# Mutational analysis of an antibody Fv against a TfoX N-terminal domain-containing protein

Target, a TfoX N-terminal domain-containing protein: MAYDEGLAARLRALLAGRSVTEKRMFGGYAFLLDGHLTVAASGRGGLLVRVAADRSAELLERPRTARMVMGGREMAGWLWVTGEPDVDDLDGPELAGWVAEAVAVVETLPPKRVRSKPVRSERRAAGTSPPGRRRG

Starting antibody Fv: VH: QVQLVQSGAEVKKPGASVKVSCKASGYDLYLDSNNWMRQAPGQGLEWMGWITLVGGAAKYADKFQGRVTFTLDTSISTAYMELSRLRSDDTAVYYCARRHLLKIEKYYWGQGTLVTVSS VL: DVVMTQSPLSLPVTLGQPASISCRSSQSFLASDGSSNLHWYLQKPGQSPQLLIYKVSDRASGVPDRFSGSGSGTDFTLKISRVEAEDVGVYYCMQYRPRLITFGQGTKLEIK

Predicted starting complex, target first:
Amino acid sequence: MAYDEGLAARLRALLAGRSVTEKRMFGGYAFLLDGHLTVAASGRGGLLVRVAADRSAELLERPRTARMVMGGREMAGWLWVTGEPDVDDLDGPELAGWVAEAVAVVETLPPKRVRSKPVRSERRAAGTSPPGRRRG
Amino acid sequence: QVQLVQSGAEVKKPGASVKVSCKASGYDLYLDSNNWMRQAPGQGLEWMGWITLVGGAAKYADKFQGRVTFTLDTSISTAYMELSRLRSDDTAVYYCARRHLLKIEKYYWGQGTLVTVSS
Amino acid sequence: DVVMTQSPLSLPVTLGQPASISCRSSQSFLASDGSSNLHWYLQKPGQSPQLLIYKVSDRASGVPDRFSGSGSGTDFTLKISRVEAEDVGVYYCMQYRPRLITFGQGTKLEIK
């Protein structure tokens, strides 16, 4: 699945200094902060961005902004943002603002990268599956 | 250049609350977070948490969770920290510091606010 | 639970001589760009802290080149090649994590 490599490079630069995992997802190229899906360069073009639930209504009033739809369903907490038709791109300040929305909500969540050991079949989570305790 | 000006010193009794303000002047508050630190007399710096100017998301250090609240009034470029149920060991200089949410090297500190908690 | 340990806690130095401050983190943090989010601050007497070094080795604007930072993993060092009177104060290392910022205990630098 193709994705906007230029947008991905810009996202990578804006996320510098963080613990980032990159992978192909959403039919595009996704960035995970501490294991949380945060932003992606869509294979359909444009930006997929995670936002705080209480920000969605306000943010949807911005130009070229829609709810992310996947498999025929709206994805709660996710928006799809495209560039101007003639320019084909999000400008630098606009992109930085969207990345900041995503970083702000994601960095309030406990990190996922710490130790979620794969557990075969059923975990009772036994032993109260401790994903390790959060330390913060 | 950004300047952060904090509210003046306060004297409080145990059990009260205090609200410290941090007014920013200058540039580009949108992409910053406002961090709060404190420094008890003769002690080192202790981080209390941050609030983002984008969306007002906040993270509190575990030690202060449940006692501290950060708020913003973006119309006057001011961040607030309110600490409740004060104890004598909350006596400290309280600092706000602003840093770029995405670029961590940009940091500006306020001048500090002394809060004294005594019977 | 991140602890930052500085050594020494008190550092008397003769003017013009070098000084070195060690900072050790109980847990490493490595950004995906290979950098560590380890910073150094100076708090001069009666002032708020000022950034000296960010990302281990990058000098902040206006910081003289006699200040240098180095290290990796959990062990970091701030060096002053020739101490001047204006360098008096308390030096803090700080490790940034998005959900937790941790300071060392401070190293008080004094002129002998």

The site comprised a target helix spanning A96 to T108, the following loop (L109 to P111), the segment from A16 to V20, and the acidic loop residue D34. In the starting design, CDR-H2 lay against the helix, CDR-H3 reached both the helix and R18, CDR-L1 followed the G17 to V20 loop, and CDR-L3 met D34 and the end of the helix.

Binder residues carry the prefix H: (heavy chain) or L: (light chain), and target residues have none. Numbering is sequential along each chain. Each trial mutated the parent sequence, meaning the best design up to that point. All structures and outcomes described here were predicted computationally, not measured.

## 1. L:N37D

The predicted affinity of the L:N37D variant came out far behind that of the parent sequence. L:N37, in CDR-L1, had hydrogen-bonded to the backbone of G17, and the variant could not be placed reliably on the target. Aspartate is similar in shape to asparagine but is charged and lacks the amide donor, which probably made it a poor backbone partner.

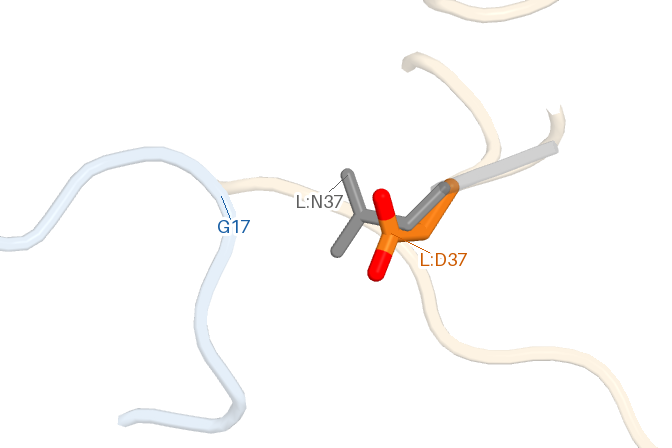
L:N37D overlaid on the parent pose near G17, with the old side chain in gray, the new one in orange and the target in blue. The close-ups each come from a single predicted structure, whose polar contacts are dashed; the text follows the consensus of the predictions, so the two can differ.

## 2. H:V54W

Carrying H:V54W, the binder was predicted to bind much worse than the parent sequence. H:V54, in CDR-H2, had rested against E101 on the helix. No dependable arrangement emerged with tryptophan, whose indole ring may have been too bulky for a position so close to the helix.

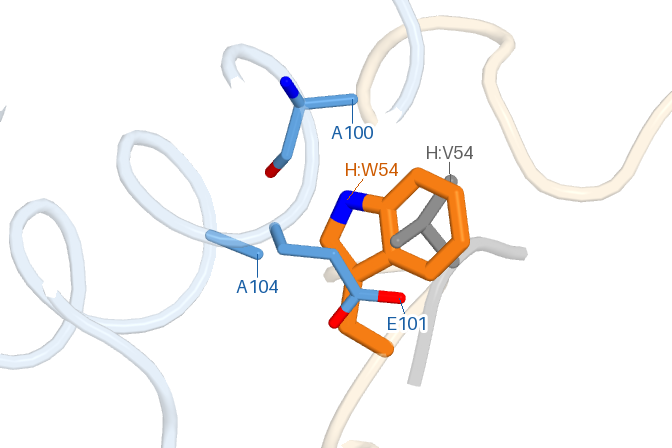
H:V54W with target residues A100, E101 and A104.

## 3. L:R99I

The L:R99I variant was expected to show far weaker binding than the parent sequence. L:R99, in CDR-L3, had formed a salt bridge with D34, hydrogen-bonded to the backbone of V106 and L109, and lain against D34, E107, L109 and P111. The variant's own contacts were uncertain, but isoleucine offers neither charge nor side-chain donors, a likely reason for the loss.

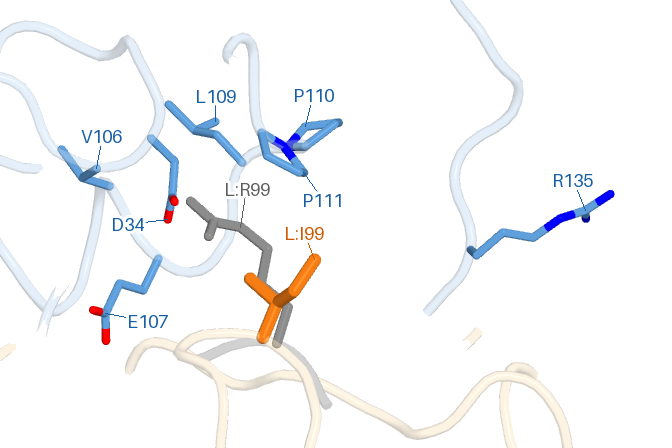
L:R99I overlaid on the parent pose near D34, V106, E107 and L109.

## 4. L:P98E

Set against the parent sequence, L:P98E fell far behind in computed affinity. L:P98 of CDR-L3 had sat against E107, and the variant had no well-defined binding mode. Losing the rigid proline may have loosened the loop that presents L:R99. A carboxylate near E107 and D34 could also have been repelled.

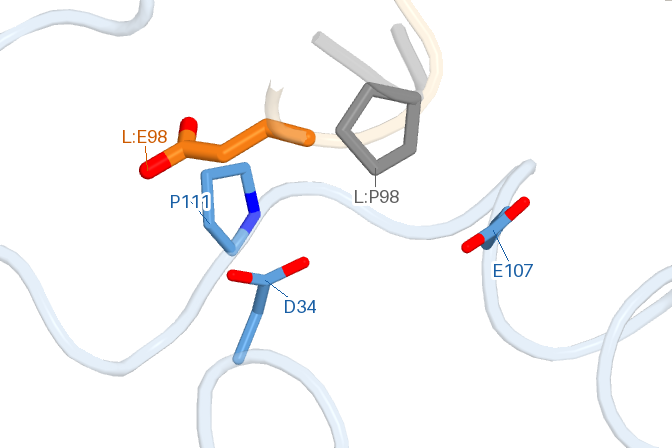
L:P98E overlaid on the parent pose near D34, E107 and P111.

## 5. L:R99G

With L:R99G, modelled binding was much worse than that of the parent sequence. Glycine removed the side chain that had linked D34 to the backbone at the end of the helix, and the complex became uncertain. The similar result with isoleucine pointed to the lost arginine interactions as the shared cause.

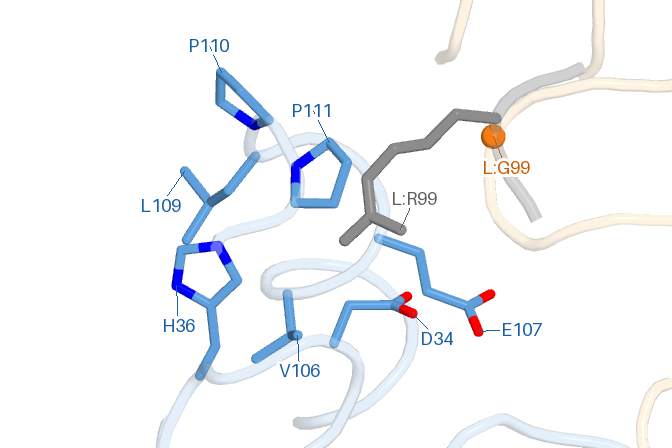
L:R99G overlaid on the parent pose near D34, V106, L109 and P111.

## 6. L:F29L

The L:F29L variant was predicted to show far weaker binding than the parent sequence. L:F29, in CDR-L1, had lain against S19, whereas no contacts could be assigned to the leucine with confidence. Hydrophobicity alone seemed insufficient, perhaps because the flat ring fitted the target loop or supported the shape of CDR-L1.

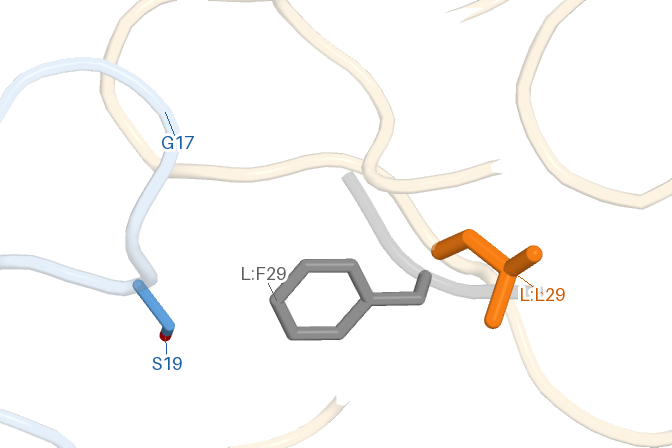
L:F29L with target residues G17 and S19.

## 7. L:P98M

The computed affinity of L:P98M came out far below that of the parent sequence. Methionine replaced the ring that had touched E107, and no reliable complex resulted. Since a neutral residue fared as poorly as glutamate, charge repulsion could not explain both results. Loss of proline's compact shape or backbone constraint fitted better.

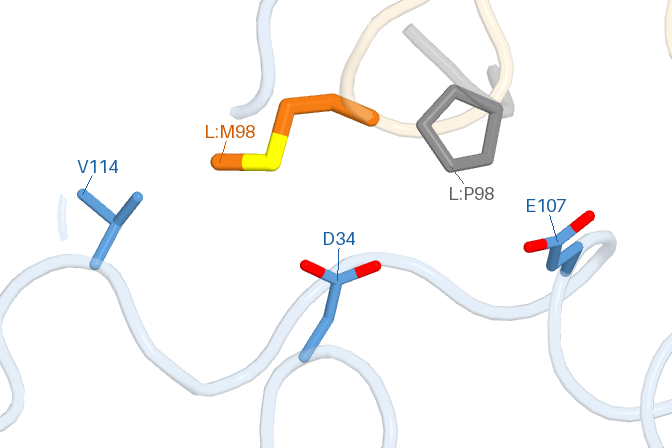
L:P98M overlaid on the parent pose near D34, E107 and V114.

## 8. L:S32V

Carrying L:S32V, the binder was expected to bind much worse than the parent sequence. L:S32, in CDR-L1, had paired backbone to backbone with R18, and had both touched V20 and hydrogen-bonded to its backbone. The variant's placement was unresolved. Valine lacks the hydroxyl, and its branched side chain may have kept the loops apart.

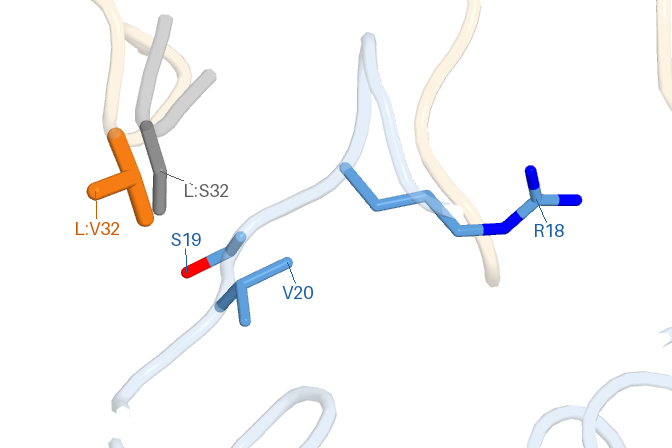
L:S32V overlaid on the parent pose near R18, S19 and V20.

## 9. H:Y30K

The H:Y30K variant showed far weaker predicted binding than the parent sequence. H:Y30, in CDR-H1, had only grazed R62 and E101, yet lysine left the Fv without a dependable position on the target. These marginal contacts did not explain so large a loss.

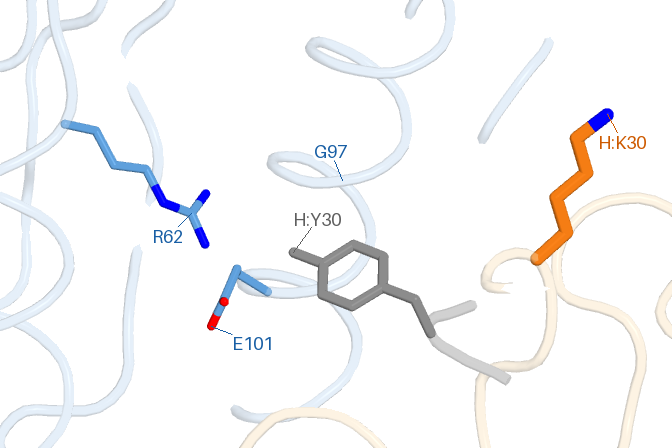
H:Y30K overlaid on the parent pose near R62, G97 and E101.

## 10. L:R99L

In modelled affinity, L:R99L trailed the parent sequence by a wide margin. Leucine could not reproduce the salt bridge to D34 or the hydrogen bonds to V106 and L109, and its location was uncertain. Together with isoleucine and glycine, it suggested that this position depended on arginine's reach and polar tip, for which nonpolar bulk was no substitute.

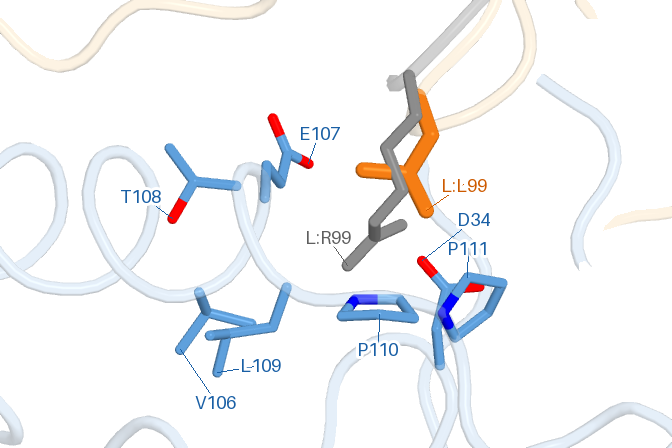
L:R99L overlaid on the parent pose near D34, V106, E107 and L109.

## 11. L:F29V

With L:F29V, the binder was predicted to bind much worse than the parent sequence. Valine replaced the ring beside S19 with a short, branched group, and no trustworthy interface emerged. As with leucine, the result suggested a need for the size or aromatic shape of phenylalanine.

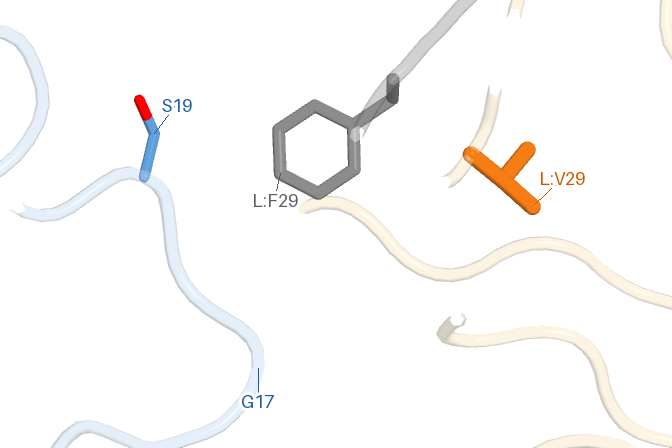
L:F29V with target residues G17 and S19.

## 12. L:D33E

The L:D33E variant was expected to show far weaker binding than the parent sequence. L:D33, in CDR-L1, had made only glancing contact with A16 and G17, and the variant could not be positioned reliably. Glutamate kept the charge and added just a methylene group, and the contacts offered no clear explanation for the loss.

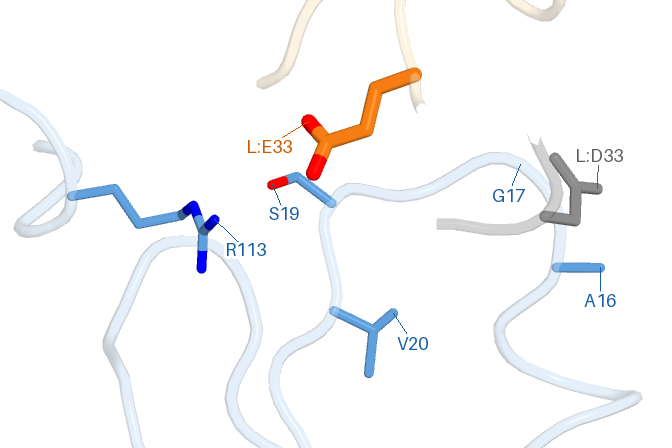
L:D33E overlaid on the parent pose near A16, G17, S19 and V20.

## 13. L:N37S

The predicted affinity of L:N37S came out far behind that of the parent sequence. The amide that had bonded to the G17 backbone was gone, and the binding mode became ill defined. Serine can donate a hydrogen bond but is shorter, so this result and the aspartate result suggested that both a donor and sufficient reach mattered.

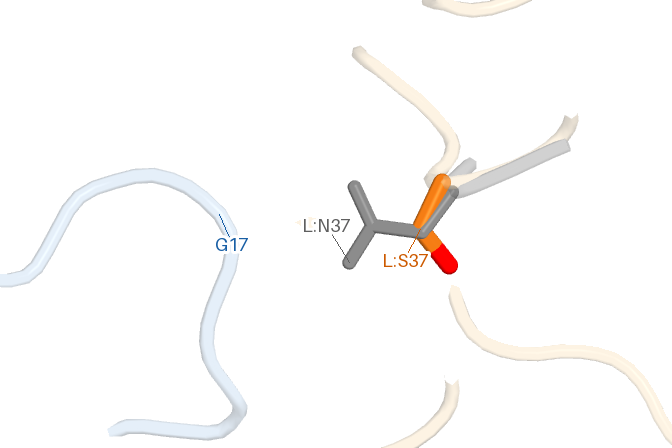
L:N37S overlaid on the parent pose near G17.

## 14. H:L101M

Carrying H:L101M, the binder was predicted to bind better than the parent sequence. H:L101, in CDR-H3, had hydrogen-bonded to R18 through its backbone. Methionine kept that bond and added packing against A100, V103 and A104. Its longer, flexible side chain probably reached a nonpolar face of the helix that branched leucine could not. The variant became the parent sequence.

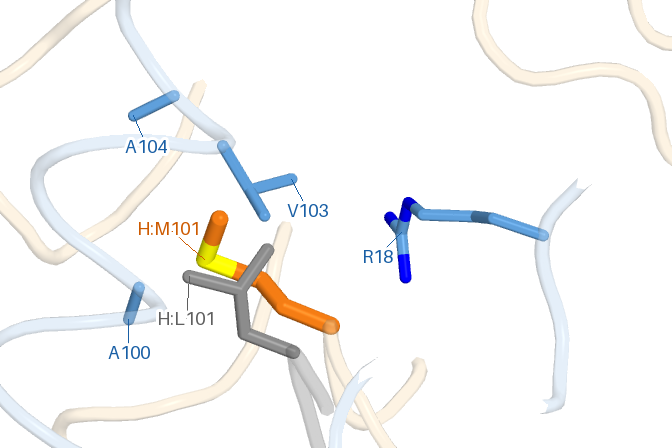
H:L101M with target residues R18, A100, V103 and A104.

## 15. H:R99S

The H:R99S variant was expected to show stronger binding than the parent sequence, which now included H:L101M. H:R99, in CDR-H3, had held a positive charge close to R18, whereas serine made no persistent target contact. Relief of this repulsion was the likely benefit. Nearby, H:L102 lost its contact with A96 and regained one with V103 that had been present in the starting design. The mutation was carried forward.

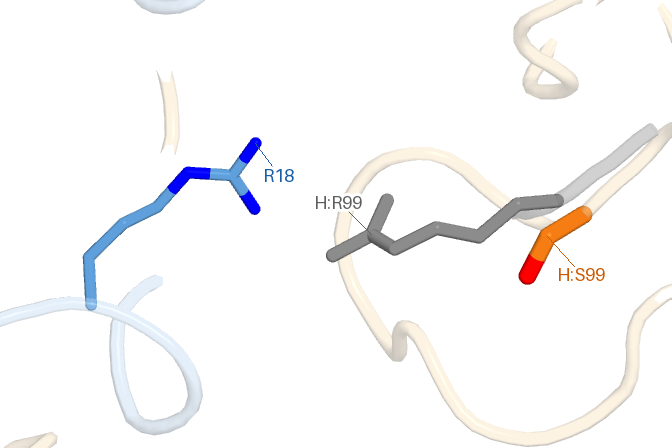
H:R99S with target residue R18.

## Final design

The best design carried H:L101M + H:R99S: VH: QVQLVQSGAEVKKPGASVKVSCKASGYDLYLDSNNWMRQAPGQGLEWMGWITLVGGAAKYADKFQGRVTFTLDTSISTAYMELSRLRSDDTAVYYCARSHMLKIEKYYWGQGTLVTVSS VL: DVVMTQSPLSLPVTLGQPASISCRSSQSFLASDGSSNLHWYLQKPGQSPQLLIYKVSDRASGVPDRFSGSGSGTDFTLKISRVEAEDVGVYYCMQYRPRLITFGQGTKLEIK

Its predicted binding was far better than that of the starting design, and its interface was modelled with confidence. Contacts also differed at unmutated positions. H:L31 lay against A96, L:Y96 hydrogen-bonded to R18, and L:S32 and L:D33 paired with the backbone of A16.

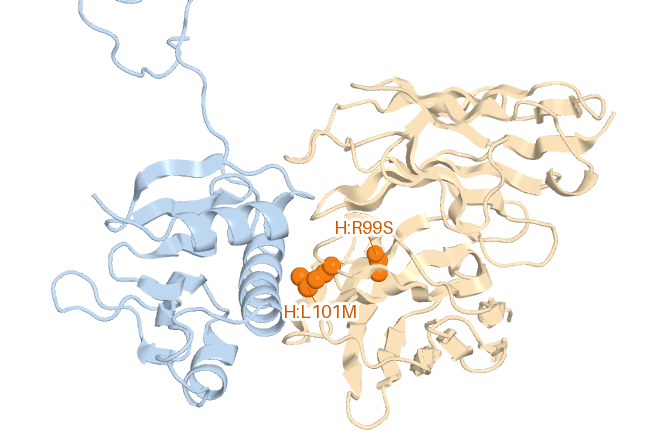
The final complex, with the target in pale blue, the binder in pale orange and the side chains from H:L101M + H:R99S as orange spheres.

## What the target wants from a binder

Along the helix, the predictions favored a flexible, nonpolar methionine at H:101, reaching A100, V103 and A104, and compact valine over tryptophan at H:54. H:W50, H:T52, H:A57 and H:L102 supplied further packing but were not varied. Near R18, small, neutral serine was preferred to arginine at H:99.

At the end of the helix, the predictions favored arginine at L:99 to engage D34 and the target backbone, with proline beside it at L:98. Along A16 to V20, they favored aromatic L:F29 and the backbone hydrogen bonds of small L:S32 and amide-bearing L:N37. L:D33 and H:Y30 were also preferred to the replacements tried, for unclear reasons.

The predictions argued against positive charge beside R18, a bulky ring at H:54, loss of the arginine facing D34, and even conservative replacements at the CDR-L1 positions tested.